A lysine on a loop of Protein ApaG from Bradyrhizobium sp. marks this site, where the starting nanobody meets it with two aspartates. Beside it lie strands bearing aromatic and small polar side chains, and beyond them a loop with a glutamate.

Target sequence: MYRAVTRHIEVTVEPNFLPEKSSVADGRWFWSYTVVITNSGAETVQLRSRHWVITDGAGRQQEVRGEGVVGEQPVLAPGERFEYTSGVPLSTASGFMSGSYQMESASGEQFDIVVPAFSLDSPDGKRVLN

Starting nanobody: QVQLVESGGGLVQAGDSLRVSCAGSGFTFSKYALGWFRQAPGKEREFVASILPNGRSYYADSVRGRFTISRDNAESMMYLQMNSLKPEDTAVYYCAADPAGFINPEYIEYIDYWGQGTQVTVSS

Computed backbone of the complex, before any changes:
Amino acid sequence: MYRAVTRHIEVTVEPNFLPEKSSVADGRWFWSYTVVITNSGAETVQLRSRHWVITDGAGRQQEVRGEGVVGEQPVLAPGERFEYTSGVPLSTASGFMSGSYQMESASGEQFDIVVPAFSLDSPDGKRVLN
Amino acid sequence: QVQLVESGGGLVQAGDSLRVSCAGSGFTFSKYALGWFRQAPGKEREFVASILPNGRSYYADSVRGRFTISRDNAESMMYLQMNSLKPEDTAVYYCAADPAGFINPEYIEYIDYWGQGTQVTVSS
Repeated sequence: MYRAVTRHIEVTVEPNFLPEKSSVADGRWFWSYTVVITNSGAETVQLRSRHWVITDGAGRQQEVRGEGVVGEQPVLAPGERFEYTSGVPLSTASGFMSGSYQMESASGEQFDIVVPAFSLDSPDGKRVLN
Repeated sequence: QVQLVESGGGLVQAGDSLRVSCAGSGFTFSKYALGWFRQAPGKEREFVASILPNGRSYYADSVRGRFTISRDNAESMMYLQMNSLKPEDTAVYYCAADPAGFINPEYIEYIDYWGQGTQVTVSS
């Protein structure tokens, strides 16, 4: 479980390797990640966009920017939470992701919250350096 | 062996309602995440709605409040109720299913199963 807090908004991430969606022969490794966003602040916020930095086992980076998450721009009143699961492929057996969500407060202020960096590990990744 | 068959598409006027259906066979329907995607001519296939095994639903912003996804596990059916249809809803509608228990709109090539699609045309 990976965790970060920004302005009283907690983000947790749980990644899981999915062997059934992966193929060593095809050079394809796939993970799910479950994100929980909890607003412990006093102000309603809305998630507007996401920014992901995906680093593979060779050190190559990809950036992904898009509106919302899983098709939604969730609104979180004080005390509310939002949970979703998505997935990510790599062409290497390991890597990591990091990123941020752009939030908008009820007053119209835009600010970023930190998504904790999390490892994308697989059984094959432990043998890559040998 | 896994099959998904859409039905219920057609031609309607703007403001009308339409329900499309997806029949699933060859898998344990209740354990799969299910979704609807659509593709207009010359555009990429885009996410419409999804429903997880636990009943949690997600909607694209363009359809939220107008469309309702549902599933009937006993009959192995998924539905999309489309209200207040607009010409921009015109597309081929595809059902999708995935045993991993989630639908990933960002990497649709990793969704395991798709139907053949049903055409929905909304005239002005």

Numbering runs sequentially along each chain and follows no antibody scheme. All structures and binding effects here are computed, so experiments could tell a different story. Every substitution is in the binder and is made on the current lead, initially the starting nanobody.

If D98->N and I111->L are made in CDR3, binding is predicted to be far poorer. Binder D98 forms a salt bridge with target K21, while I111 has no steady contact. The variant cannot be placed reliably, so its contacts are unknown. Losing the charge opposite the lysine is a plausible cause, though the substitutions are not tested apart.

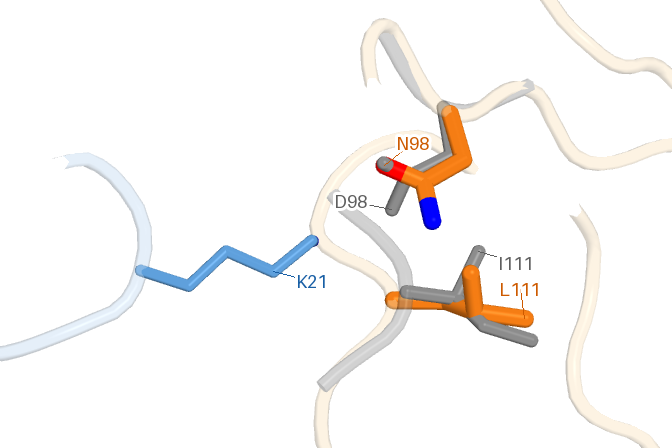
D98->N and I111->L near target K21, with the variant overlaid on the earlier pose, old side chains gray, new ones orange and target residues blue. Throughout, dashed lines are the polar contacts of just the one model drawn; the discussion ignores those that don't recur across predictions.

Y110->F with D112->L, both in CDR3: predicted binding deteriorates sharply. F110 keeps the tyrosine's backbone hydrogen bond to target K21 and its contacts with R28, F30 and P89. L112 rests against K21 but cannot replace the aspartate's salt bridge, which again suggests that this lysine wants a charged partner.

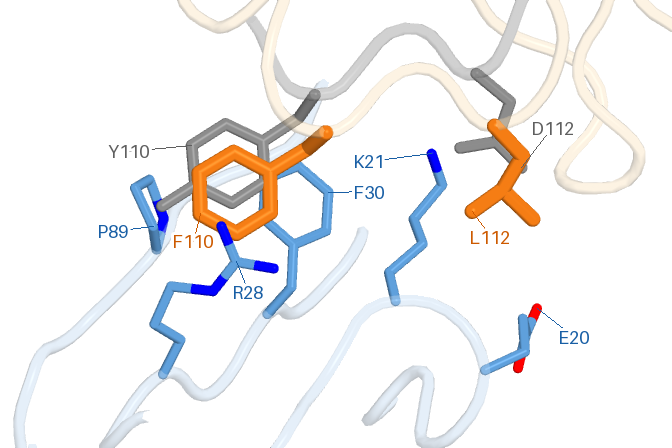
Y110->F and D112->L with target K21, R28, F30 and P89.

Swap in Y58->R in CDR2 and A100->L in CDR3, and the nanobody ends up a much weaker binder in the prediction. Y58 lies against target V70, E72, F82 and Y84 and hydrogen-bonds to the E83 backbone. Arginine gains a salt bridge with E72 but gives up F82, E83 and Y84. L100 meets target L18 and K21 more fully than alanine does. Neither gain appears to make up for removing a ring from a largely hydrophobic patch.

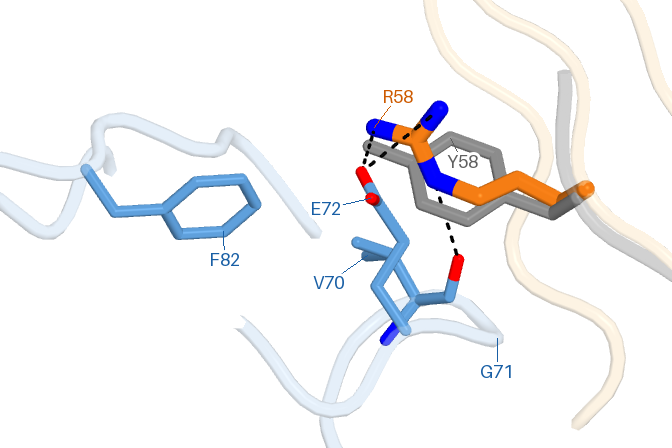
Y58->R with target V70, G71, E72 and F82, the old binder overlaid on the new pose.

With F102->I and E106->L applied in CDR3, modelled binding is much reduced. F102 reaches across target L18, S32, T85, S86 and G87, and the shorter isoleucine misses L18. L106 touches target V64 but loses the glutamate's salt bridge to R50 and hydrogen bond to S86. Either loss could matter.

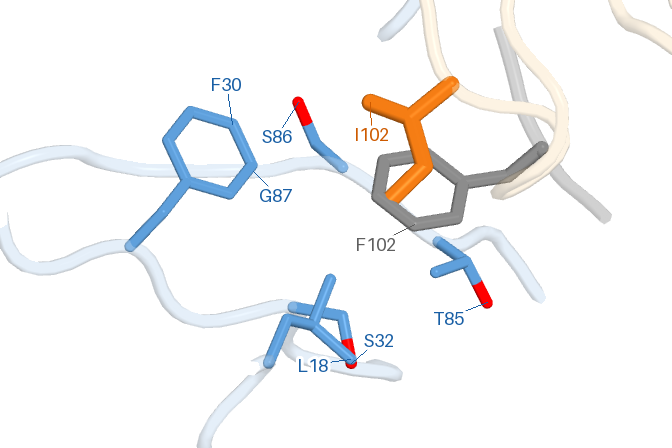
F102->I with target L18, F30, S32 and T85 to G87.

The predicted effect of Y58->F in CDR2 and Y107->H in CDR3 is that binding gets stronger. F58 keeps its ring against target V70, E72 and F82, while losing Y84 and the hydrogen bond to the E83 backbone. Binder R56 takes over that bond and leaves its salt bridge with E72. H107 sits against target P89, as tyrosine does. The hydroxyl at 58 seems dispensable, but the gain cannot be assigned to either substitution. This variant becomes the current lead.

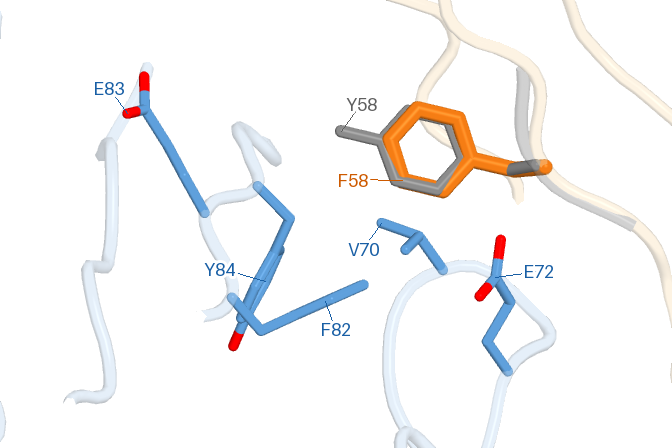
Y58->F with target V70, E72, F82, E83 and Y84.

If R56->Y in CDR2 and Y110->W in CDR3 are made, binding is expected to be comparable. Y56 only grazes target E83, losing the backbone hydrogen bond. W110 retains target K21, F30 and P89 and adds G87. The pose shifts, and binder F58 leaves target V70. A larger ring seems to fit at 110, although gains and losses may be cancelling. The current lead stays.

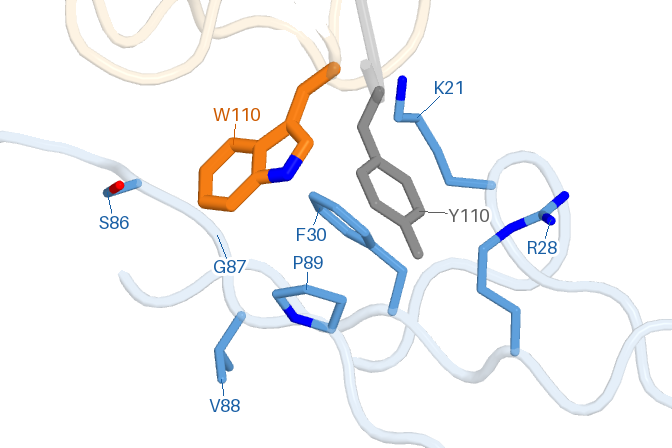
Y110->W with target K21, F30, G87 and P89.

Y59->K in CDR2 with Y110->H in CDR3: binding is predicted to deteriorate. K59 makes a backbone hydrogen bond to target E72, which Y59 only brushes in the current lead, and H110 keeps the tyrosine's partners. These contacts do not explain the decline. Losses elsewhere may contribute, including hydrogen bonds from binder D61 to target Q73 and from binder N104 to target G87.

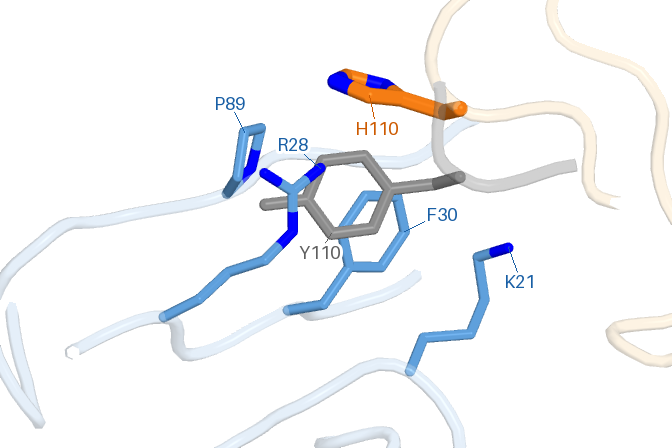
Y110->H with target K21, R28, F30 and P89.

Swap in F58->L and Y59->N in CDR2, and the expected result is a far weaker binder. Leucine still meets target V70 and E72 but no longer reaches F82, while position 59 remains marginal. As with arginine at 58, losing the ring coincides with losing F82, suggesting that hydrophobicity alone is not enough.

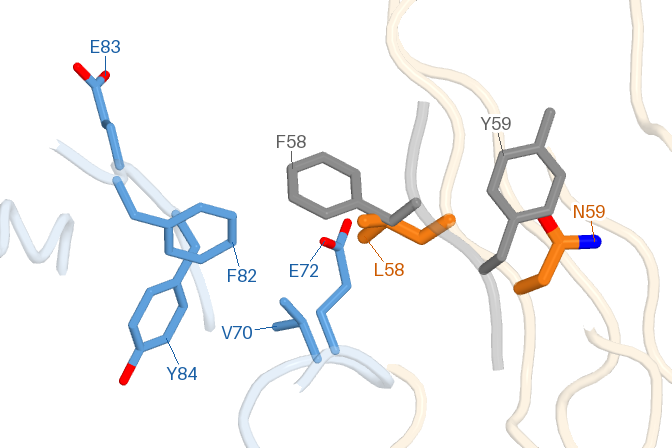
F58->L and Y59->N with target V70, E72 and F82.

With H107->I and Y110->L applied in CDR3, predicted binding is greatly reduced. I107 still touches target P89. L110 keeps F30 and the backbone bond to K21, but trades P89 for G87. Flat rings often sit well against proline and phenylalanine, so removing both may leave this patch poorly covered.

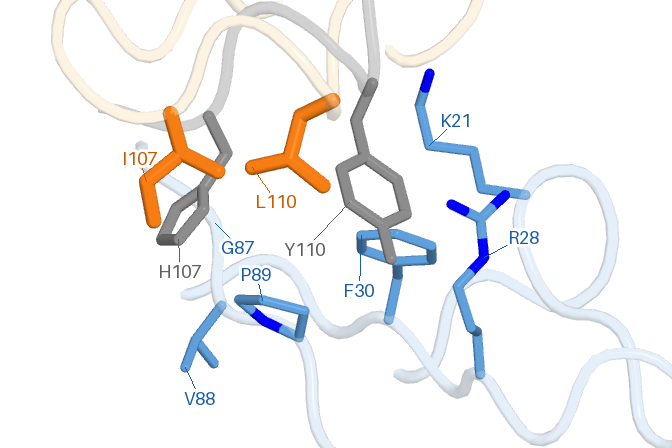
H107->I and Y110->L with target K21, F30, G87 and P89.

The expected effect of F102->I and N104->D in CDR3 is that binding gets much weaker. Of the phenylalanine's target partners, L18, S32, T85 and S86, isoleucine keeps only T85. D104 preserves the asparagine's hydrogen bonds to target S86 and the G87 backbone, so position 102 is the more probable cause.

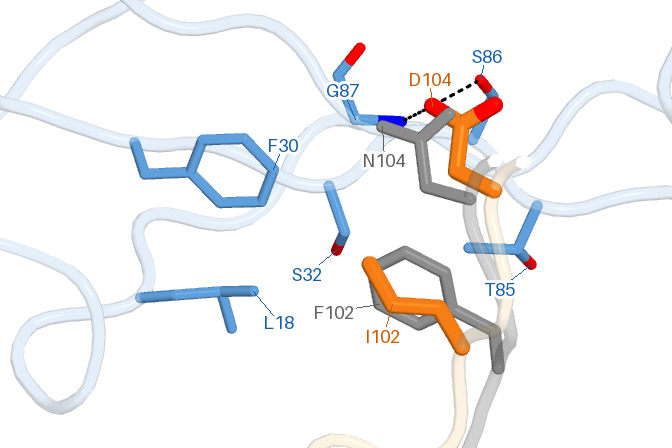
F102->I and N104->D with target L18, S32 and T85 to G87.

If N54->S in CDR2 and N104->D in CDR3 are made, binding is predicted to be better. Position 54 has no steady contact before or after. D104 holds both hydrogen bonds and leans on target S86 instead of G87, while binder R56 gains target F82. A carboxylate may accept these bonds more strongly than an amide, though an indirect effect of S54 remains possible. The result also points to F102->I as the previous variant's problem. This becomes the current lead.

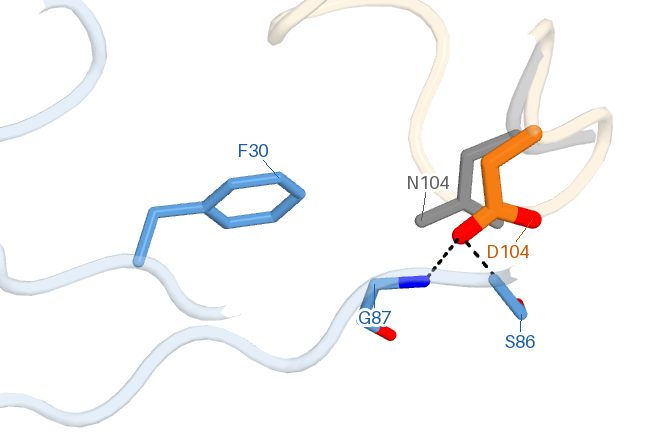
N104->D with target F30, S86 and G87.

S57->T in CDR2 with F102->I in CDR3: modelled binding falls steeply. Serine and threonine alike only skim target E72. I102 touches target F30 and S32 but leaves L18, T85 and S86, and binder R56 loses its bond to the target E83 backbone. The branched side chain seems unable to span the surface that the ring covers.

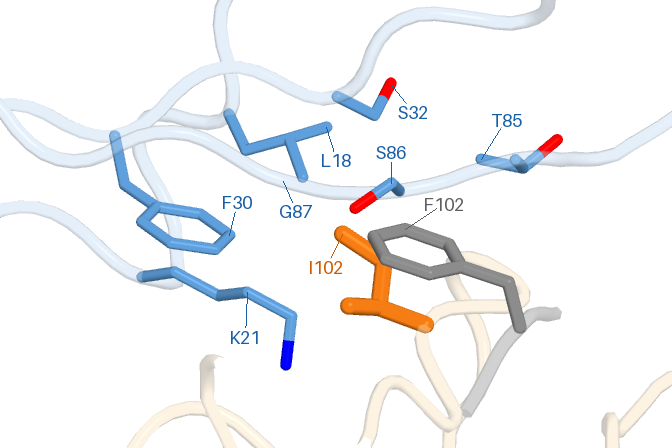
F102->I with target L18, F30, S32, T85 and S86.

Swap in F102->I and E106->S in CDR3, and the nanobody is predicted to bind more weakly. I102 meets target F30, S32 and S86 but misses L18 and T85. S106, short and neutral, loses the salt bridge to target R50. The contacts do not explain why this decline is milder than in the other I102 variants.

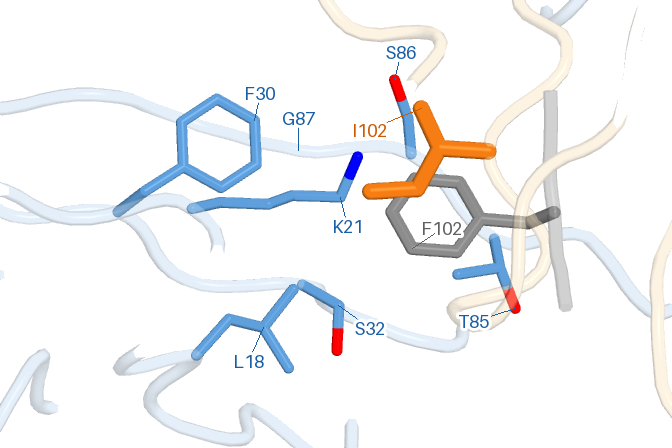
F102->I with target L18, F30, S32, T85 and S86.

With F58->L and Y59->F applied in CDR2, computed binding is far weaker. L58 again keeps target V70 and E72 and loses F82. F59 brushes G71 and E72 just as tyrosine does. Since the drop recurs with so conservative a change at 59, the leucine is the likelier cause.

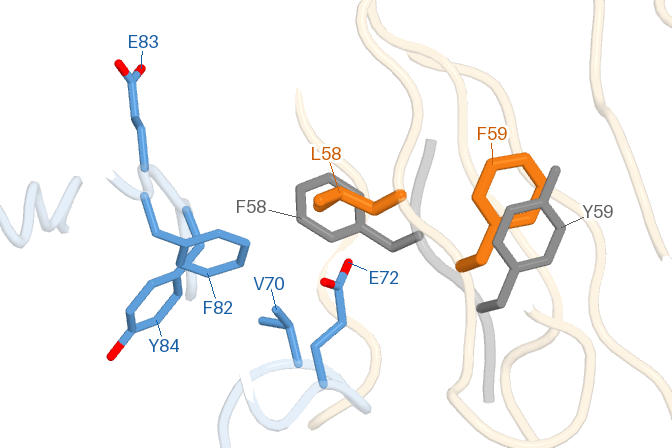
F58->L and Y59->F with target V70, E72 and F82.

The predicted effect of F58->L in CDR2 and P105->K in CDR3 is a large loss of binding. L58 touches target V70 and G71 but leaves E72 and F82. K105 gives up the proline's contact with V70 and may loosen the loop. Binder R64 also loses its salt bridge to target E72, and binder D104 its hydrogen bond to S86, so the damage appears to extend beyond the substituted positions.

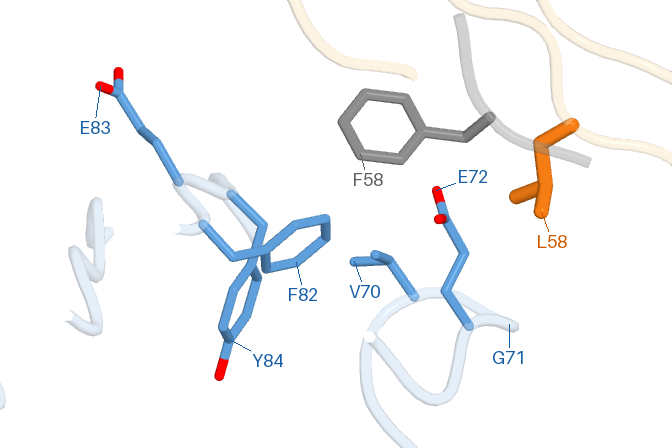
F58->L with target V70, G71, E72 and F82.

The best design overall carries N54->S, Y58->F, N104->D and Y107->H. It is predicted to bind better than the starting nanobody, with a confidently modelled interface.

Final nanobody: QVQLVESGGGLVQAGDSLRVSCAGSGFTFSKYALGWFRQAPGKEREFVASILPSGRSFYADSVRGRFTISRDNAESMMYLQMNSLKPEDTAVYYCAADPAGFIDPEHIEYIDYWGQGTQVTVSS

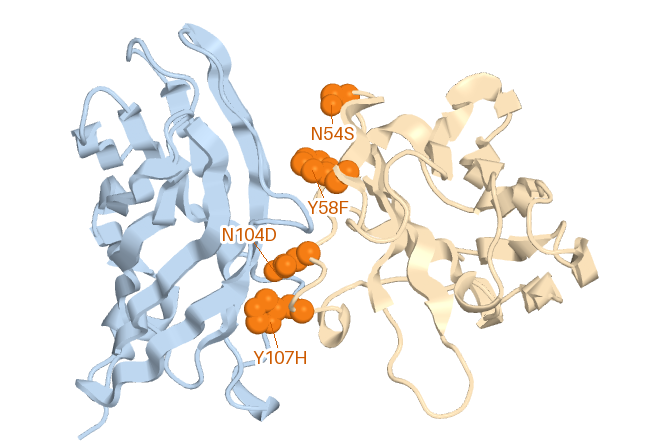
The final complex, with the target pale blue, the binder pale orange and side chains that differ from the start as orange spheres.

The predictions favor aromatic rings on three patches of this target, bearing in mind that every substitution is tested in a pair. Binder F58 covers target V70, E72 and F82, and binder F102 spans target L18, S32, T85 and S86. Binder H107 and Y110 cover target F30 and P89, where tryptophan at 110 also appears tolerated.

Around these rings, the predictions favor matched charges: binder D98 and D112 for target K21, binder E106 for target R50, and binder framework R64 for target E72. An aspartate at binder 104 suits target S86 and the G87 backbone, with binder P105 against target V70 and binder R56 reaching target F82 and the E83 backbone. The changes to avoid are replacing the rings with leucine, isoleucine or arginine, and neutralizing the acids that face K21 and R50. Every variant containing such a change is predicted to bind worse, even when it gains contacts elsewhere.